The binder, an antibody Fv, covers a surface of the Virgisporangium response regulator receiver protein made up of short strand segments, an adjoining loop rich in charged residues, and the edge of a helix. All structures and binding outcomes described here come from computational prediction, not measurement.

Target sequence: MSRIVTMDGSPELAAELADVLPRQWRMSTDDPRWVDAIVLVRPDRMRVKRTRAEYPDTPILALVDHDAPVAEVVGVLEAGADACVRDGRPDLVGDHLRAYSGNTPRRFSAA

Starting design: VH: DVQLQESGPGLVKPSQSLSLTCSVTGYSITSGYSWSWIRQFPGNKLEWMGYIDYQGIIRFNPSLKSRFSITRDTSKNQFFLKLNSVTTEDTATYYCTRVDGKNMAAFFWGQGTSVTVSS VL: DIQLTQTTSSLSASLGDRVTISCRASQDVNKYLNWYQQKPDGTVKLLIYYSSQLNSGVPSRFTASGSGRDYSLAISNLEQEDIATYFCQQTNPPPATFGGGTKLEIK

In silico complex, binder last:
């Protein structure tokens, strides 16, 4: 069964993430309501809070700039993101998605 | 001028399979949106059955379990419903719809086709 | 699954009236609630999506509001063509579910 991840903004990051998606994950460009994970690109705290309120149980990953201050990282996690990943590491987004899938672990998710 | 039209048999015997076609004009089913089936029982109760989206991703109402399948033929711009092991409780009017991804709202509906399950 | 209750199953009103149809969800659906109109011939149209957003081509005398568990559809200046059954639908969480409908008649 395919799982859907949605991502706002940033065509360049979307292309990078698409290259590393685990095999059962598909990226949607239509912003579907029924999604299995959400990637927020450089969200502020209010964006994260609104998304968590709208999706109480859906994994939310915040992508931040590689040089984002620690206070920004802490802020998005406190606002309700499940993880925060710097934009130089799309492989880590793939790892998080694999962990969220609940499927039998793959080599990458077991690492 | 998007239009959806259901077709298929109006009468099916219990334990057989129900097969319906939705023919779509004015928009390619691979260009966007989710393509869904909704049925309405006698007494007006509506039930969402499932969809196939433009990428081919399928989701079902868990109430239908393994009885329901949905497929498509992109060259004919059609999508299909198959419901196995039907009973009289599957008697309903069946609608196909185009649904947006953000709201999961059905912005376009077919006319509906009546299906009776009877011996 | 989320239950949607339209406590009024049938409503009778006069031309020119304003009527309000209620829909209560068994839990918070966060404004992911749509309204459909089904004419007597079986034709179905989307009126309102996301609690209050008017679909293209729908007359402005249709309005809707709500949040949390409580939603309503209002029809002002009732016309003959408004004879129909009105259904609410929630889409958060899946699976989508519908209310039992409210049949509007003109007396």

Residues are numbered sequentially along each chain, not by an antibody numbering scheme. Each trial modifies the current lead, initially the starting design.

The first trial combines heavy-chain Y33H and Q55V. Y33 grazes target D30, and Q55 hydrogen-bonds to the backbone of target M27. Under these replacements, the interface is predicted to weaken. No reliable pose emerges. Valine cannot make the glutamine's side-chain hydrogen bond, which may contribute.

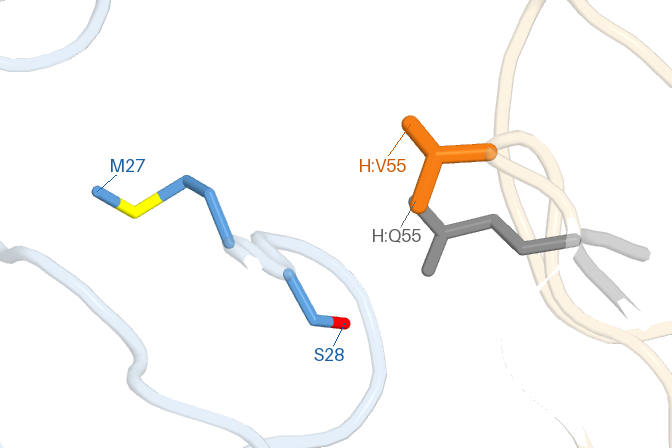
Heavy-chain Q55V beside target M27 and S28, with the old side chain gray, the new one orange and target residues blue. The close-ups each come from a single predicted structure, whose polar contacts are dashed; the text follows the consensus of the predictions, so the two can differ.

Trial 2 makes heavy-chain G32L and Y54L. G32 has no stable target contact, while Y54 hydrogen-bonds to target T29 and rests against target D30. Against the current lead, predicted binding is weaker. The pose is uncertain, and losing either the aromatic ring or glycine's backbone freedom could be responsible.

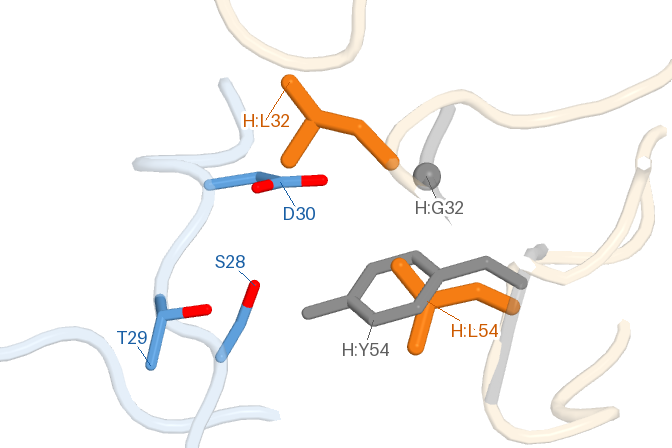
Heavy-chain Y54L and G32L, overlaid on the earlier pose, with target S28, T29 and D30.

Trial 3 introduces heavy-chain S34Y and I58E, at positions with no persistent target contact. With both included, the binder is expected to outbind the current lead, and both are carried forward. Y34 brushes target D30 and P32, E58 makes no stable contact, and heavy-chain K102 loses its salt bridge to target D31. The larger residue at 34 may fill space beside the target loop, but these contacts do not clearly explain the gain.

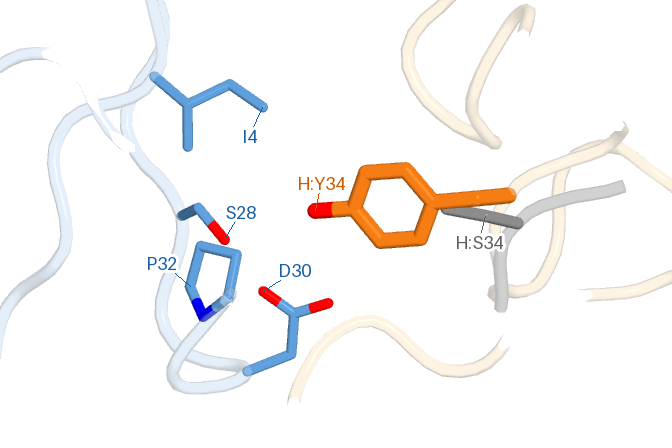
Heavy-chain S34Y with target I4, S28, D30 and P32.

Trial 4 pairs heavy-chain R59Y with light-chain Y32T. R59 lies against target W34 and forms a salt bridge with target D36, while Y32 contacts target R33 and E54, hydrogen-bonding to the latter. Carrying this pair, the binder is severely impaired in predicted binding. It cannot be placed reliably, plausibly because tyrosine lacks the charge to pair with D36 and threonine is too short to reach E54.

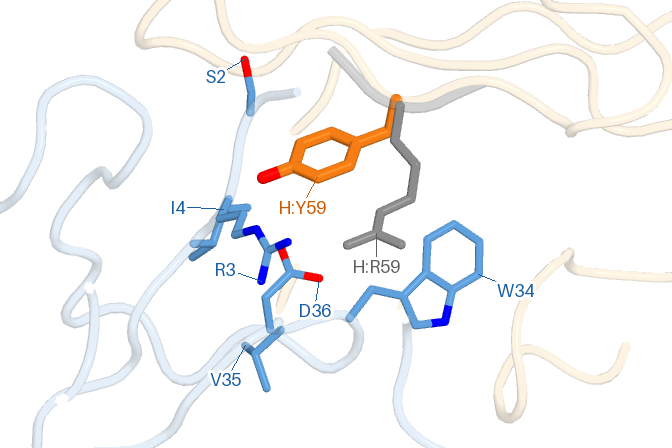
Heavy-chain R59Y, overlaid on the earlier pose, with target I4, W34 and D36.

Trial 5 tests heavy-chain D53Y and light-chain T91M. D53 has no lasting target contact, and T91 makes a backbone hydrogen bond with target W34. The modelled interface becomes much weaker. No dependable pose results, though both side chains grow and may crowd the binding loops.

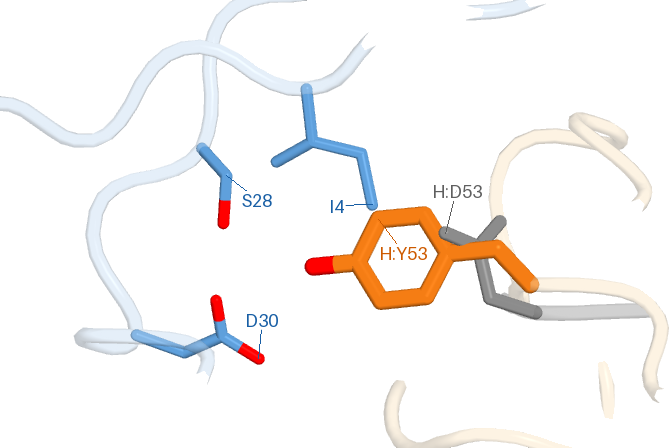
Heavy-chain D53Y, overlaid on the earlier pose, with target I4, S28 and D30.

Trial 6 combines heavy-chain Y51L, at a ring lying against target W34, with light-chain Y32G, at the ring engaging target R33 and E54. Relative to the current lead, computed binding is far weaker. The pose is unresolved. Removing both rings probably strips packing from the target loop, although their shares cannot be separated.

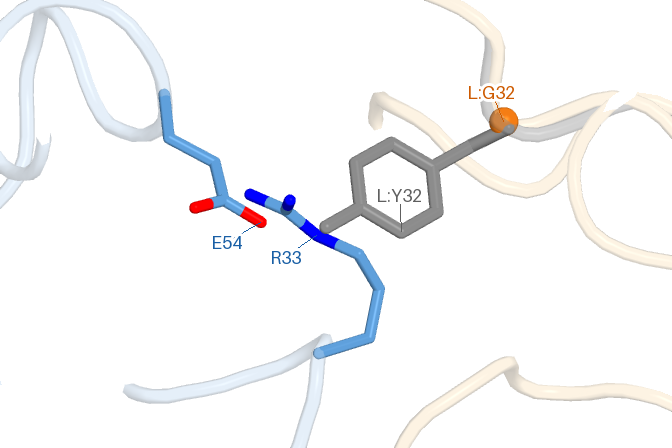
Light-chain Y32G, overlaid on the earlier pose, with target R33 and E54.

Trial 7 makes light-chain N55Q, at a residue without steady target contact. With it, the binder is predicted to track the current lead closely, and it is not retained. Q55 also stays off the target, which likely explains the tolerance. Hydrogen bonds appear elsewhere, from heavy-chain Y34 and Y54 to target D30 and from heavy-chain Y51 to target R3, without evident benefit.

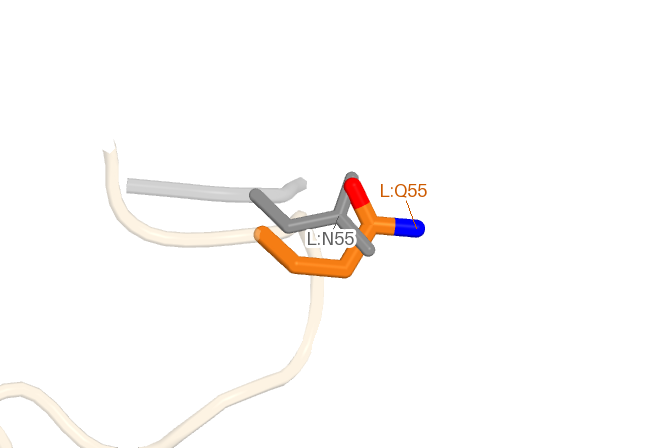
Light-chain N55Q, with no target residue near enough to draw.

Trial 8 tests heavy-chain Y34Q, where tyrosine lightly touches target D30 and P32. Carrying glutamine, the binder is essentially unchanged in predicted binding, and Y34 stays. Q34 grazes P32, and heavy-chain R59 gains contact with target I4. Heavy-chain Y51 and light-chain T91 and A96 lose their contacts with target W34, suggesting that neither these contacts nor the ring at 34 is indispensable.

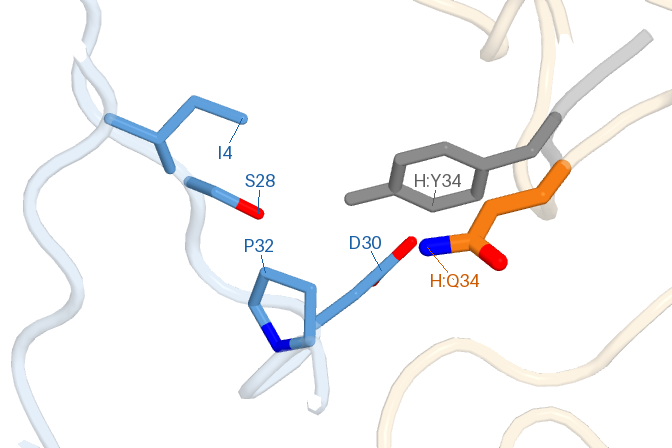
Heavy-chain Y34Q with target I4, S28, D30 and P32.

Trial 9 introduces heavy-chain Y34P and M104P. Y34 skims target D30 and P32, and M104 sits against target R33 and W34. Under the two replacements, the interface is expected to weaken sharply. No credible pose is found. Proline restricts the backbone and removes its amide hydrogen, so either binder loop may be distorted.

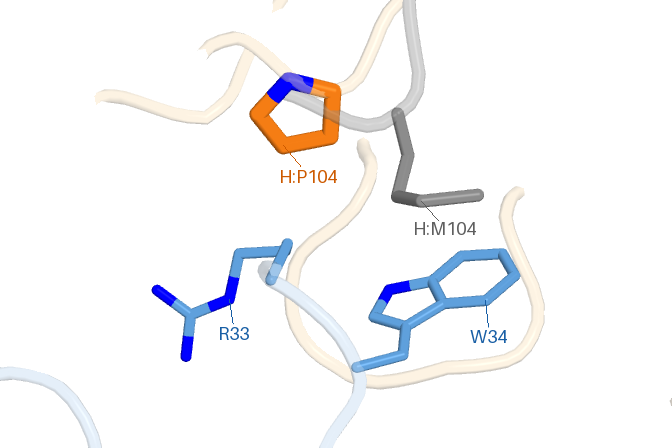
Heavy-chain M104P, overlaid on the earlier pose, with target R33 and W34.

Trial 10 couples heavy-chain Y34W, beside target D30 and P32, with light-chain Y32I, at the contact with target R33 and E54. Compared with the current lead, predicted binding is much weaker. The placement is uncertain. Isoleucine cannot hydrogen-bond to E54, and tryptophan may be too bulky for a site that accepts tyrosine or glutamine.

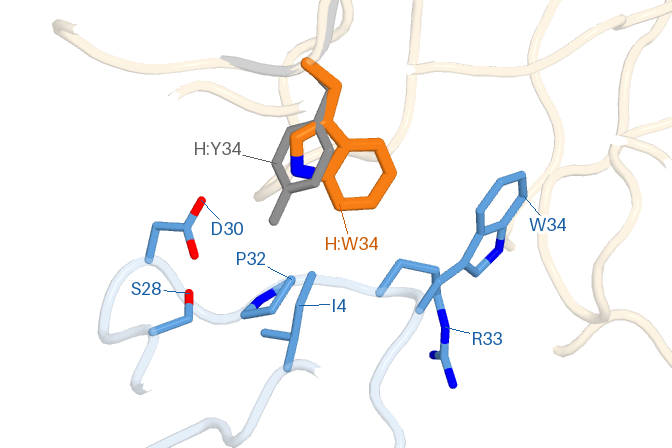
Heavy-chain Y34W, overlaid on the earlier pose, with target D30, P32, R33 and W34.

Trial 11 makes light-chain T91W and P95M. T91 has a backbone hydrogen bond with target W34, which P95 just reaches. With both included, the binder is predicted to fall far short of the current lead. No reliable pose forms. As with T91M, added bulk may crowd W34, though losing the proline could also reshape the binder loop.

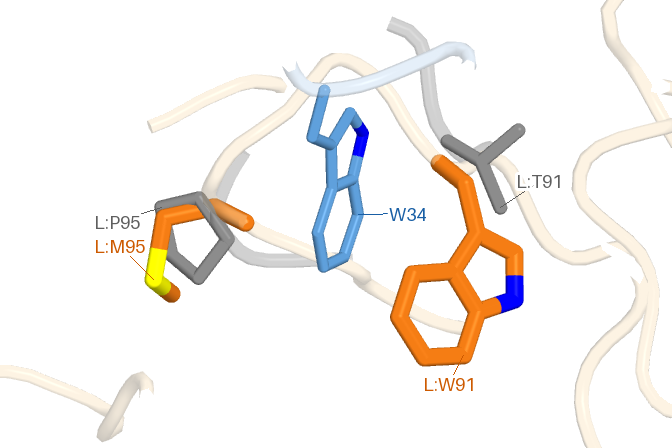
Light-chain T91W and P95M, overlaid on the earlier pose, with target W34.

Trial 12 examines heavy-chain Y54Q. In the current lead, Y54 only grazes target S28 and D30. Carrying this replacement, the binder has about the same computed binding, and the lead stands. Q54 hydrogen-bonds to D30, but a polar bond may gain little over the bonds to water that it displaces.

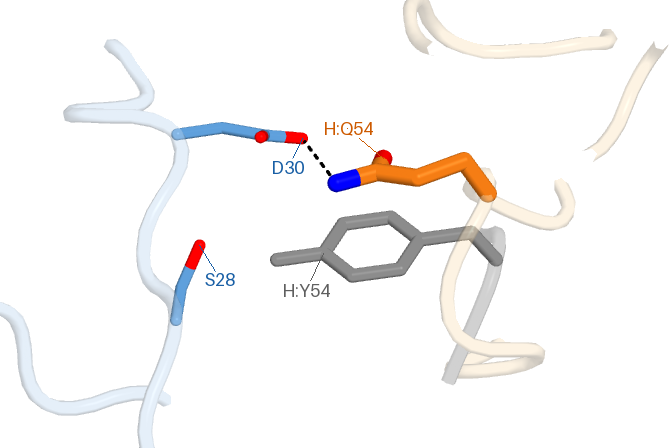
Heavy-chain Y54Q with target S28 and D30.

Trial 13 joins heavy-chain G101Q and light-chain A96L. G101 shares a backbone-to-backbone hydrogen bond with target R33, and A96 abuts target W34. Under these replacements, the predicted interface becomes far weaker. The new contacts are uncertain, but larger side chains at either site may prevent close approach to the target loop.

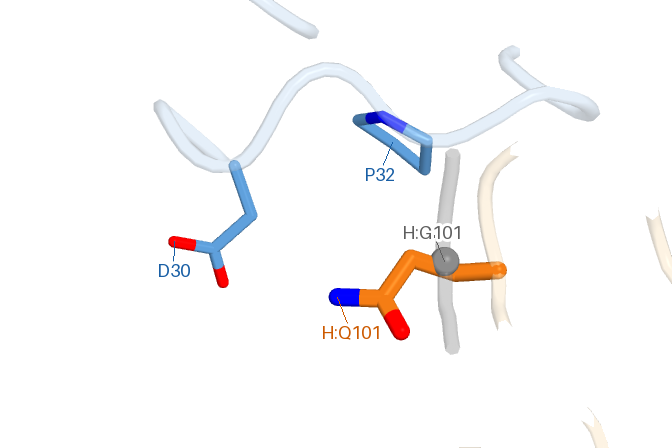
Heavy-chain G101Q with target D30 and P32.

Trial 14 tests heavy-chain Y54F, removing the hydroxyl from the ring that skirts target S28 and D30. Against the current lead, predicted binding is stronger, and F54 is carried forward. It packs against D30, while heavy-chain Y34 gains a hydrogen bond to D30 and heavy-chain Q55 gains one to the backbone of target T29. The plain ring may seat better than tyrosine while offering a flat face that glutamine and leucine lack.

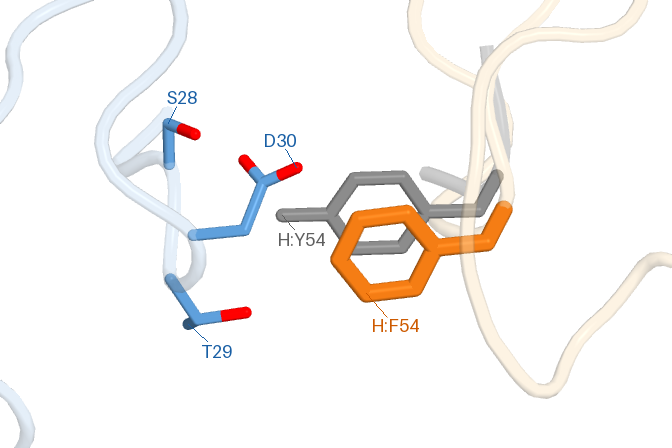
Heavy-chain Y54F with target S28, T29 and D30.

Trial 15 combines heavy-chain F54Y and I57R. F54 rests on target D30, and I57 on target I4 and R26. With this pair, the binder is expected to underperform the current lead by a wide margin. No trustworthy pose emerges. The reversion presumably surrenders the preceding gain, and arginine would put a positive charge beside hydrophobic I4 and like-charged R26.

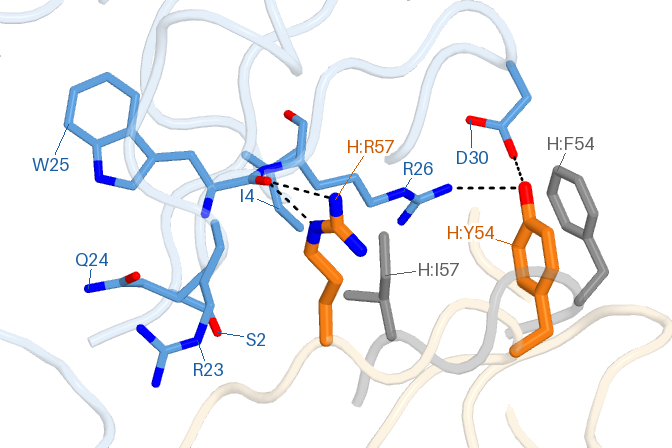
Heavy-chain I57R and F54Y with target residues including I4, R26 and D30.

Trial 16 introduces light-chain P93V and P94E. P93 brushes target W34, and P94 lies against it. Carrying both, the binder is improved in predicted binding and becomes the current lead. V93 and E94 keep similar contacts with W34. Heavy-chain Q55 gains packing with target S28, and heavy-chain R59 trades W34 for target I4 and a hydrogen bond to the backbone of target S2. Light-chain Y32 and N92 lose packing with target E54 and R33, respectively. Removing the prolines may let the interface resettle, but neither replacement can be credited alone.

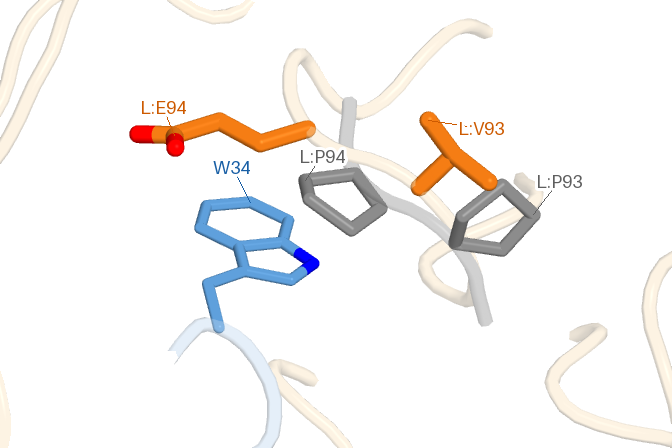
Light-chain P94E and P93V with target W34.

Trial 17 makes heavy-chain E58D and K102M. E58 now lightly touches target M1 and S2, as K102 does target D31 and R33. Under these replacements, the modelled interface becomes much weaker. The pose is unresolved, and such slight contacts explain little, although losing a positive charge near acidic D31 may matter.

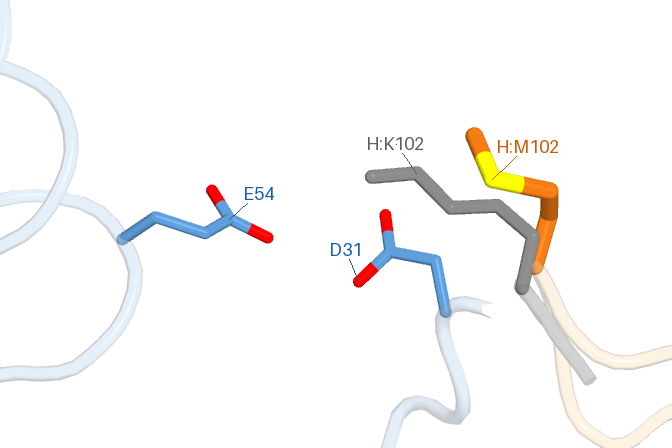
Heavy-chain K102M, overlaid on the earlier pose, with target D31 and E54.

The best design overall comes from trial 16 and carries heavy-chain S34Y, Y54F and I58E with light-chain P93V and P94E. It is predicted to bind far better than the starting design, with moderate confidence in the modelled interface.

Final design: VH: DVQLQESGPGLVKPSQSLSLTCSVTGYSITSGYYWSWIRQFPGNKLEWMGYIDFQGIERFNPSLKSRFSITRDTSKNQFFLKLNSVTTEDTATYYCTRVDGKNMAAFFWGQGTSVTVSS VL: DIQLTQTTSSLSASLGDRVTISCRASQDVNKYLNWYQQKPDGTVKLLIYYSSQLNSGVPSRFTASGSGRDYSLAISNLEQEDIATYFCQQTNVEPATFGGGTKLEIK

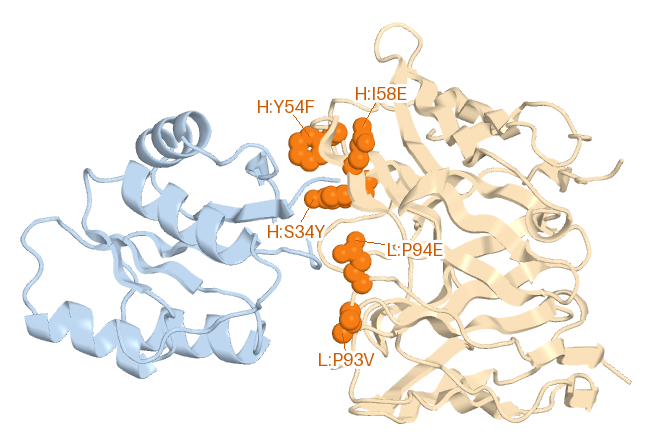
The final complex, with the target pale blue, the binder pale orange and side chains that differ from the start as orange spheres.

The predictions favor a binder that encloses target R33 and W34. Heavy-chain W48, Y51 and M104 supply aromatic and hydrophobic packing around W34, joined by light-chain E94 and A96. Heavy-chain G101 and light-chain N92 hydrogen-bond to R33, and light-chain Y32 offers both a ring for R33 and a hydrogen bond to target E54. Beside target D30, phenylalanine is preferred at heavy-chain 54, while heavy-chain 34 accepts tyrosine or glutamine. Toward the strands, the favored heavy chain has a hydrogen-bonding glutamine at 55, a hydrophobic residue at 57 and an arginine at 59 paired with target D36.

The predictions disfavor bulk at light-chain 91 and 96 or heavy-chain 53 and 101, proline at heavy-chain 34 and 104, positive charge at heavy-chain 57, and loss of light-chain Y32 or heavy-chain R59 and K102. Each of these cautions rests on paired replacements, so the cost at any single position remains an inference.